# Mutations in an antibody Fv modelled against a BEACH-type PH domain

The target is the BEACH-type PH domain of the putative neurobeachin homolog from Caenorhabditis briggsae.

Target sequence: PSSQSACFSTAAKLIVPGVVVPGTLSVTASDLFFDANESDPNYKKQCAQVLRYCEALHARWNLQEIRAIFLRRYLLQNTALEMFLASRTAIMFAFDSEDTVRKVVYQLP

Starting Fv, with each chain numbered sequentially: VH: QVQLVQSGAEVKKPGASVKVSCKAFGYDFTSYDIHWVRQAPGQGLEWVGWISPGNDETNYAQKFQGRVTMTRDTSISTAYMELSRLRSDDTAVYYCARLNKHSYSFNIWGQGTMVTVSS VL: DIQMTQSPSSVSASVGDRVTIACRASESISSYLNWYQQRPGKAPQLLIYAAAILRSGVPSRFSGSGSGTDFTLTINSLQPEDFATYYCQQQSRSSGTFGGGTKLEIK

In silico complex, binder last:
Amino acid sequence: PSSQSACFSTAAKLIVPGVVVPGTLSVTASDLFFDANESDPNYKKQCAQVLRYCEALHARWNLQEIRAIFLRRYLLQNTALEMFLASRTAIMFAFDSEDTVRKVVYQLP
Amino acid sequence: QVQLVQSGAEVKKPGASVKVSCKAFGYDFTSYDIHWVRQAPGQGLEWVGWISPGNDETNYAQKFQGRVTMTRDTSISTAYMELSRLRSDDTAVYYCARLNKHSYSFNIWGQGTMVTVSS
Amino acid sequence: DIQMTQSPSSVSASVGDRVTIACRASESISSYLNWYQQRPGKAPQLLIYAAAILRSGVPSRFSGSGSGTDFTLTINSLQPEDFATYYCQQQSRSSGTFGGGTKLEIK
């Protein structure tokens, strides 16, 4: 229910330089959560330094700190979002389909 | 596989101390806090405290201040909880759990260690 | 410390029923409320975090709602495997508090 607590969750890939981190993106009324899937073979095969960096990206962002959202291509498909944060950093997520991207954008301010 | 494996059951007399271990597998041990939660037979869950293995910072529930010490050995990815001056109402299963710090939830739990304090 | 009041302490219900469990915090915890399931003889397992986010692999018949001080866990179309004790919980850097638990019995 929209008046209580609403949540939208979907499979997502966090895209960072040199590595793609599979996980779940969840959007609540106030926050964006990303939870890496530590059991995924693609996660497990990364070197220790990359895994340490990725574990620091098990993260939460307040929706109010998102300053801009851009649709991006990932693997030549319009299936990614790049989000620019108040902290002058950017995060990029890829999704399974354009439809999923539209659903995620609908949840964001 | 990401998991926490705890030491075996302990039987102690009142006044003694117990030290329970919790070994982490499959992740970077220094990146996540380890919490301890206990459960007396037939009772609910009770939070004991946490240790941050990366910097050895600790925080204990007020009830356990002065009786509990949490430590770790990063070379073997193991956290410890020691409870001193045991009394019969310390009889419980003691769990370690890994905190997901952005959601403040316990997503990985050890199997539990039964500590029995009997006179 | 924050007190977590959970009700009812037990409930008996039939397969297919809808069950709702309540949890109240003594002060606002925003949306940072977790639900755990504990089967007899087993460690607790996280079901829901941030009030409403289902952990991966948790059946969609489970749902959570609420913010501030009042929270609910709902199980739609109760299944035999849902026999367990359920705990709500808040955790901060300074303290962690579980509700007293709700034992769910299925007939």
């Amino acid at each position: 229910p929209s008046s209580q607590s609403a949540c939208f969750s979907t499979a997502a890939k966090l895209i960072v330089p040199g590595v793609v981190v599979p996980g779940t993106l969840s959007v609540t009324a106030s926050d964006l959560f990303f939870d890496a899937n530590e059991s995924d073979p693609n996660y497990k095969k990364q070197c220790a330094q990359v895994l340490r960096y990725c574990e620091a990206l098990h993260a939460r962002w307040n929706l109010q700190e998102i300053r801009a959202i851009f649709l991006r291509r990932y693997l030549l498909q319009n299936t990614a979002l790049e989000m620019f944060l108040a902290s002058r950093t950017a995060i990029m997520f890829a999704f399974d389909s354009e439809d999923t991207v539209r659903k995620v954008v609908y949840q964001l301010p | 596989q990401v998991q926490l494996v705890q030491s075996g059951a302990e039987v102690k007399k009142p006044g003694a101390s117990v030290k329970v271990s919790c070994k982490a597998f499959g992740y970077d041990f220094t990146s996540y806090d380890i919490h301890w939660v206990r459960q007396a037979p037939g009772q609910g869950l009770e939070w004991v405290g946490w240790i941050s293995p990366g910097n050895d910072e600790t925080n204990y529930a007020q009830k356990f201040q002065g009786r509990v010490t949490m430590t770790r050995d990063t070379s073997i990815s193991t956290a410890y909880m020691e409870l001193s001056r045991l009394r019969s109402d310390d009889t419980a299963v003691y769990y370690c759990a890994r905190l997901n710090k952005h959601s403040y939830s316990f997503n990985i739990w050890g199997q539990g260690t039964m500590v029995t304090v009997s006179s | 410390d924050i007190q977590m009041t959970q009700s009812p302490s037990s409930v008996s219900a039939s397969v297919g029923d809808r069950v709702t469990i309540a949890c109240r915090a003594s002060e606002s915890i925003s949306s940072y409320l977790n639900w755990y399931q504990q089967r007899p003889g087993k460690a607790p397992q996280l079901l829901i975090y941030a009030a409403a986010i289902l952990r991966s692999g948790v059946p969609s018949r489970f749902s959570g709602s609420g913010s501030g001080t009042d929270f609910t866990l709902t199980i739609n179309s109760l299944q035999p495997e849902d026999f367990a004790t359920y705990y709500c919980q808040q955790q901060s850097r300074s303290s962690g508090t579980f509700g007293g638990g709700t034992k769910l019995e299925i007939k």

All structures and binding outcomes here come from prediction, and none has been measured.

Design 1. Light Y49N, a framework mutation, gives a poorer predicted binder than the starting design. The tyrosine lies against target F33 and hydrogen-bonds to target D35. Asparagine is probably too short to do the same, although the mutant has no reliable pose in which to check this.

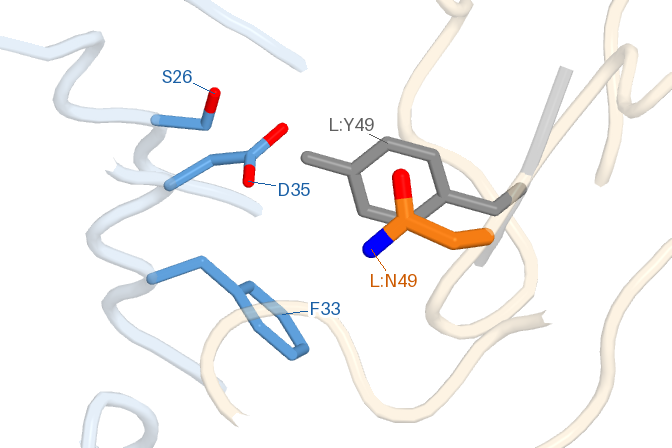
Light Y49N near target S26, F33 and D35, with the old side chain in gray, the new one in orange and target residues in blue. In every panel, a dashed line is a polar contact in that particular model; only those that persist from model to model count as bonds in the text.

Design 2. Heavy R98N, in CDR-H3, is predicted to destabilize the complex. The arginine forms a salt bridge with target E38, which a short, neutral amide cannot replace. That loss is the likely cause, but the mutant's placement is uncertain.

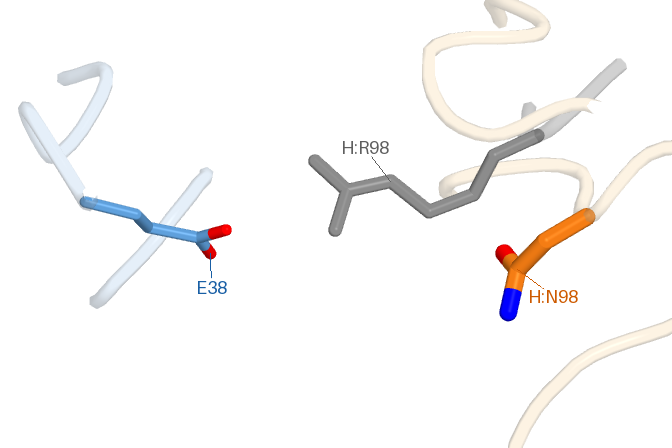
Heavy R98N beside target E38.

Design 3. With heavy Y32R, in CDR-H1, the Fv is less likely to bind, by the model. The tyrosine rests against target E55. Arginine could in principle pair with that acid, yet no dependable pose emerges, suggesting that the ring is more useful here than a complementary charge.

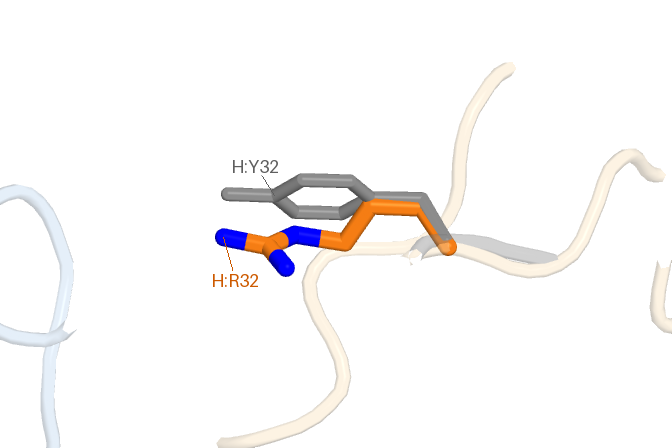
Heavy Y32R, with the old binder superimposed on the new pose.

Design 4. Heavy H102N, in CDR-H3, yields a better predicted binder and becomes the running best. Both residues hydrogen-bond to the backbone of target H58 and touch target A59. Asparagine trades packing on target H58 for packing on target R60, to which its backbone also hydrogen-bonds. The smaller side chain may let the loop fit this strand more closely.

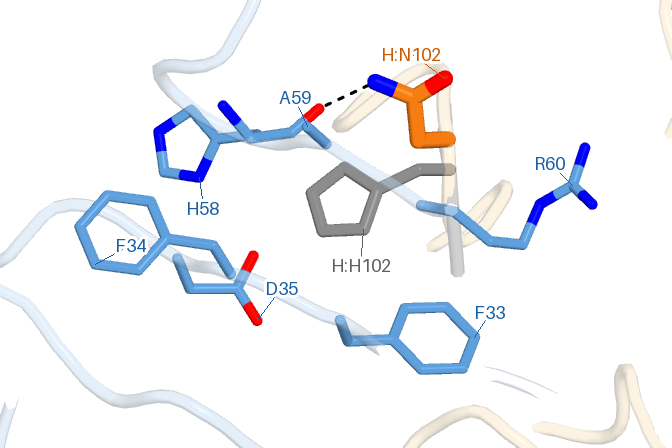
Heavy H102N among target F33, F34, D35, H58, A59 and R60.

Design 5. Adding light Y32D, in CDR-L1, has a large positive predicted effect, and the running best now carries it alongside heavy H102N. The tyrosine hydrogen-bonds to target D31 and R60 and leans on the latter, whereas aspartate forms a salt bridge with that arginine. This charge pairing plausibly drives the gain. Elsewhere, heavy N102 gains a hydrogen bond to the backbone of target A59, heavy N100 loses its bond to target D35, and light Y49 shifts its packing from target F33 to D35.

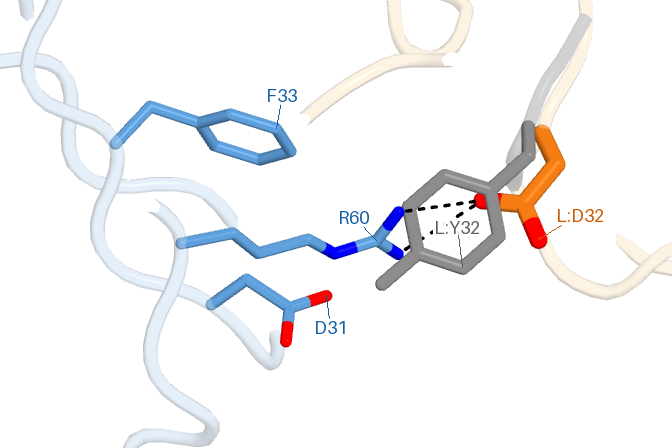
Light Y32D with target D31, F33 and R60.

Design 6. With light I53K, in CDR-L2, the Fv is predicted to bind far more weakly. Isoleucine covers an uncharged patch formed by target C7, S26, T28 and F33. The lysine variant cannot be placed with confidence, perhaps because burying a charge on this surface is costly.

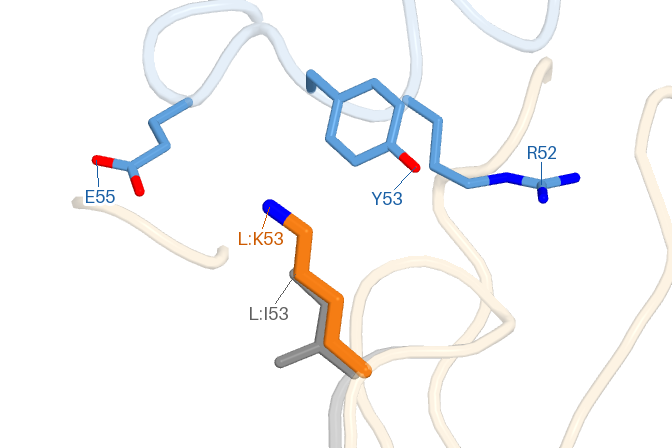
Light I53K near target R52, Y53 and E55, with the old binder superimposed on the new pose.

Design 7. Heavy N100L, in CDR-H3, leaves predicted binding about the same and is not kept. Leucine touches target H58 as asparagine does, so this contact does not seem to need a polar group. A new hydrogen bond from heavy T30 to target R52 may offset those lost by heavy Y32 and N102.

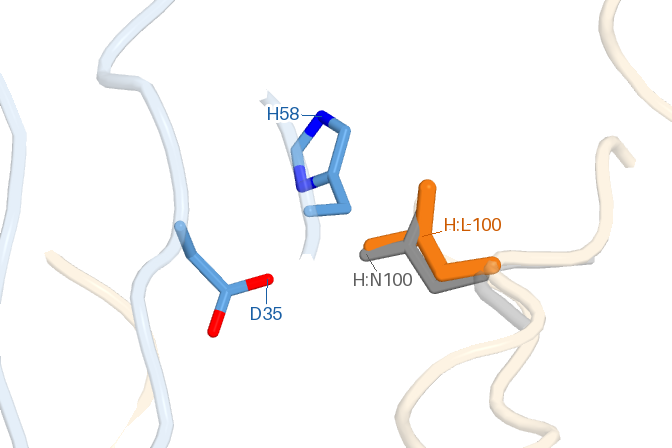
Heavy N100L beside target D35 and H58.

Design 8. The predicted effect of heavy Y32F is roughly neutral, and tyrosine stays. In the running best, this tyrosine now lies against target H58 and hydrogen-bonds to it. Phenylalanine retains only the packing, which suggests that the hydroxyl is dispensable.

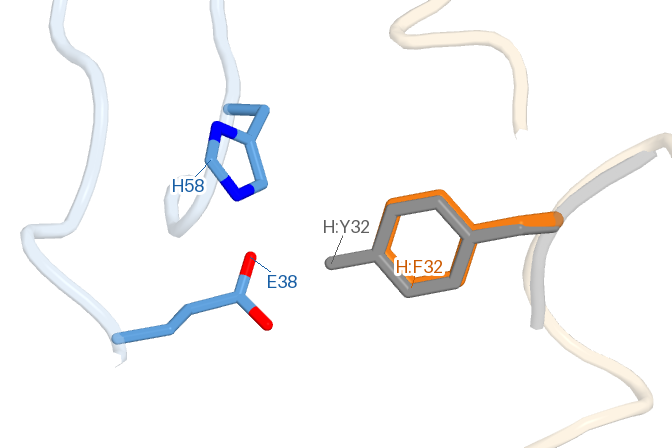
Heavy Y32F beside target E38 and H58.

Design 9. The reversion heavy N102H makes a far poorer predicted binder. In the running best, the asparagine nestles among target F33, H58 and A59. It hydrogen-bonds to target D35, to the backbone of target F34 and A59, and through its own backbone to target R60. Histidine keeps that last bond but exchanges the others for a bond to the backbone of target H58, and so apparently fails to bridge the target's strands.

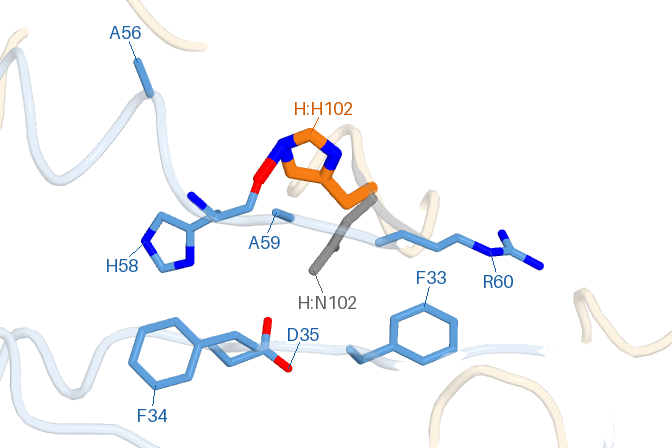
Heavy N102H among target F33, F34, D35, H58, A59 and R60.

Design 10. Heavy D28T, in CDR-H1, makes little difference to predicted binding and is not carried forward. Threonine stays in contact with target R52 but gives up the aspartate's salt bridge to it, while the backbone of light G66 gains a hydrogen bond to target S3. This particular charge pair appears to contribute little.

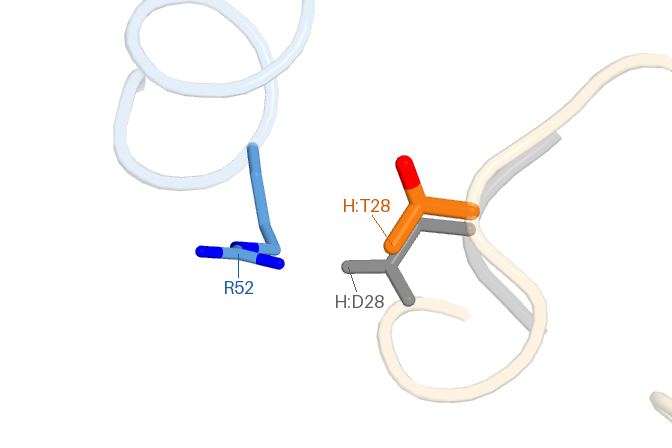
Heavy D28T beside target R52.

Design 11. Heavy N102S has a negative predicted effect. Serine preserves the hydrogen bond to target D35 and the packing on target H58 and A59, but loses the contacts with target F33, F34 and R60 and the bond to the target A59 backbone. It is probably too short to span the site.

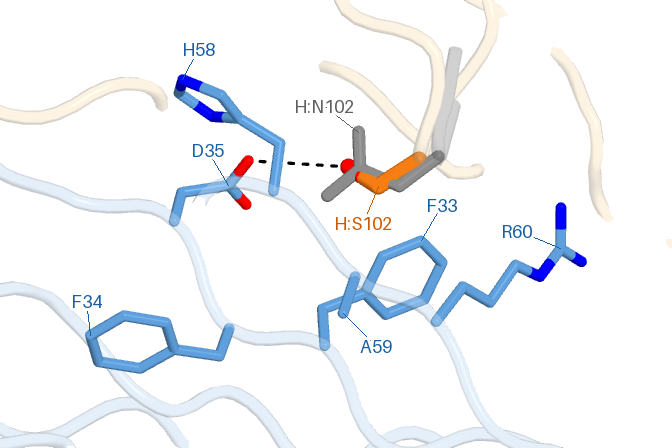
Heavy N102S among target F33, F34, D35, H58, A59 and R60.

Design 12. Light Y49N, now made on the current running best, is again predicted to destabilize the complex. Tyrosine both touches and hydrogen-bonds to target D35, whereas asparagine only grazes target F33. Heavy N100 recovers its bond to target D35, but this seemingly cannot make up for the lost reach.

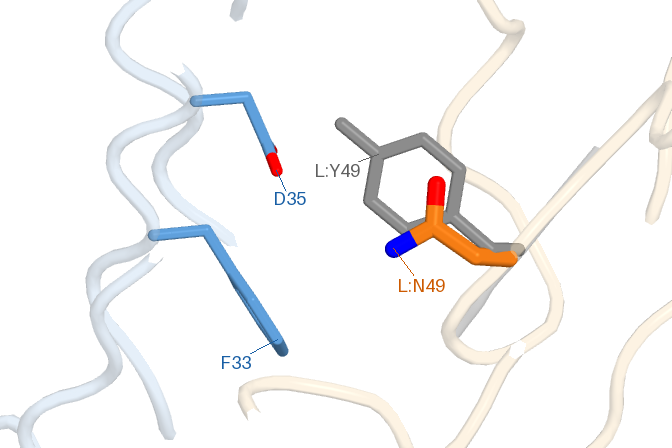
Light Y49N beside target F33 and D35.

Design 13. Heavy N102W leaves the Fv much less likely to bind, by the model. Tryptophan spreads over target E55, H58, A59 and R60, and heavy K101 gains a salt bridge with target E55. However, the asparagine's links to target F33, F34 and D35 disappear. As with histidine, a ring seems unable to serve both sides of this site.

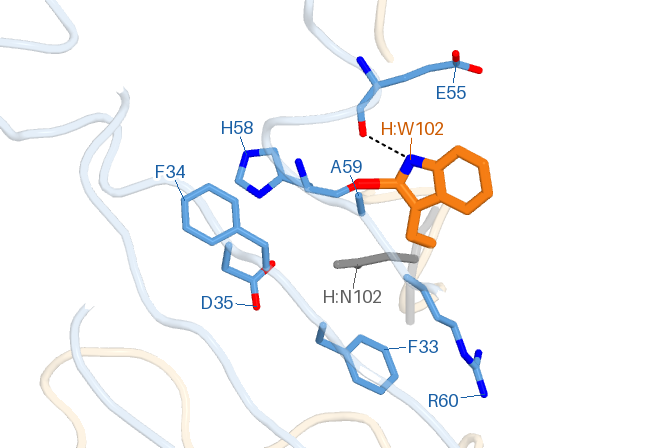
Heavy N102W among target F33, F34, D35, E55, H58, A59 and R60.

Design 14. With heavy N100Y, predicted binding is essentially unchanged, and the running best stands. Tyrosine keeps the contact with target H58 and extends to target D35. Meanwhile, light Y49 stops packing on that aspartate and heavy N102 loses its backbone bond to target R60, so gains and losses may cancel.

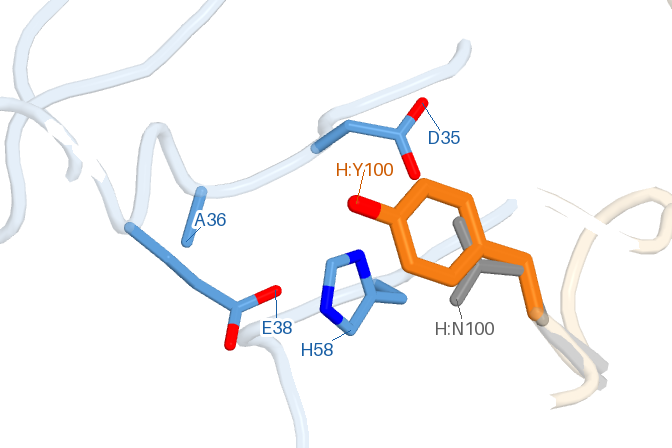
Heavy N100Y with target D35, A36, E38 and H58.

Design 15. Heavy N100H is predicted to destabilize the complex greatly. Where asparagine simply touches target H58, histidine contacts and hydrogen-bonds to both target D35 and H58. Packing is lost between heavy V2 and target E38 and between light Y49 and target D35. Given that leucine and tyrosine are tolerated, the contacts do not explain so large a drop.

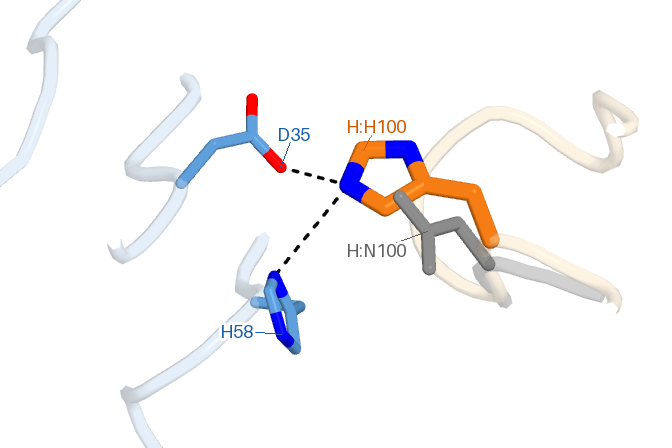
Heavy N100H beside target D35 and H58.

Design 16. With heavy D28F, the Fv is predicted to bind slightly more tightly, and this becomes the running best. Phenylalanine forgoes the salt bridge with target R52 and lies along the helical surface of target A48, L51 and R52. Since threonine removes the charge without benefit, the small gain probably comes from the wider nonpolar contact.

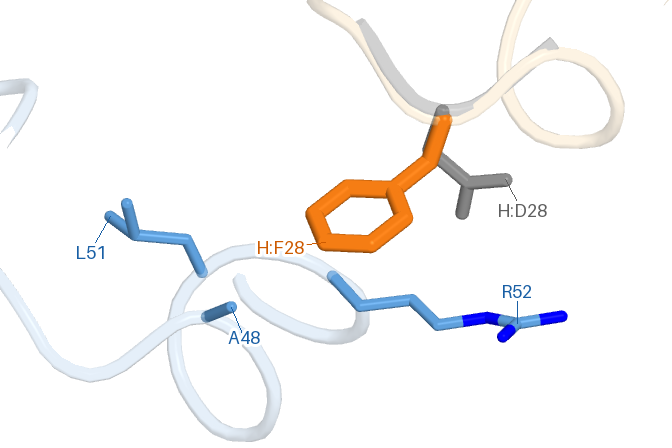
Heavy D28F with target A48, L51 and R52.

Design 17. Light D32W produces a much poorer predicted binder. Tryptophan rests against target F33 and R60 but cannot form the aspartate's salt bridge, and heavy N102 loses its contacts with those same residues. With tyrosine also inferior here, target R60 appears to favor an acidic partner over an aromatic one.

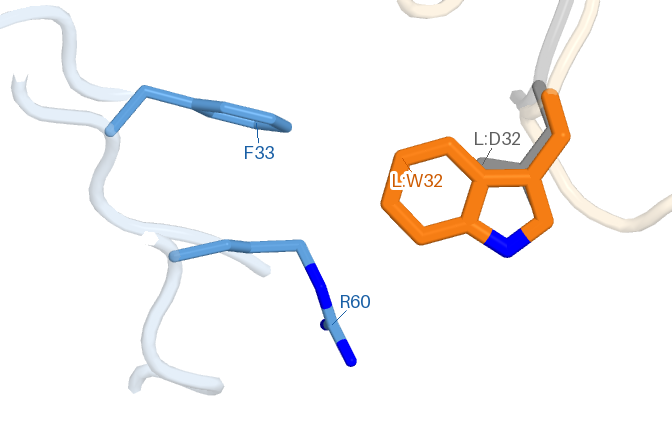
Light D32W beside target F33 and R60.

The best design overall is design 16, which combines heavy D28F, heavy H102N and light Y32D. It is a far better predicted binder than the starting Fv, and its interface is modelled with confidence.

Final sequence: VH: QVQLVQSGAEVKKPGASVKVSCKAFGYFFTSYDIHWVRQAPGQGLEWVGWISPGNDETNYAQKFQGRVTMTRDTSISTAYMELSRLRSDDTAVYYCARLNKNSYSFNIWGQGTMVTVSS VL: DIQMTQSPSSVSASVGDRVTIACRASESISSDLNWYQQRPGKAPQLLIYAAAILRSGVPSRFSGSGSGTDFTLTINSLQPEDFATYYCQQQSRSSGTFGGGTKLEIK

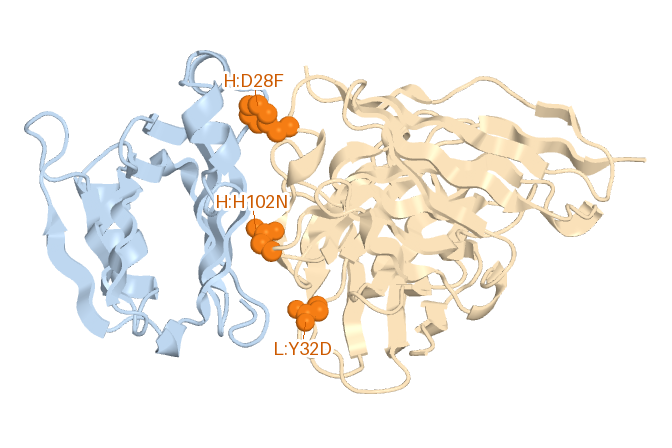
The whole final complex, with the target in pale blue, the binder in pale orange and the side chains that differ from the start as orange spheres.

Against this target, the predictions most clearly favor an aspartate at light 32 to pair with target R60, and an asparagine at heavy 102 to link the target strands bearing F33 to D35 and H58 to R60. They also favor keeping a nonpolar isoleucine at light 53 over the patch around target F33, a tyrosine at light 49 that reaches target D35, and an arginine at heavy 98 opposite target E38. At heavy 32, either tyrosine or phenylalanine supplies a ring against target H58. Phenylalanine at heavy 28 adds a slight predicted benefit on the target helix, while heavy 100 accepts asparagine, leucine or tyrosine.

The predictions disfavor aromatic residues at light 32, rings or the shorter serine at heavy 102, positive charges at light 53 or heavy 32, shortening light 49 or heavy 98 to asparagine, and histidine at heavy 100.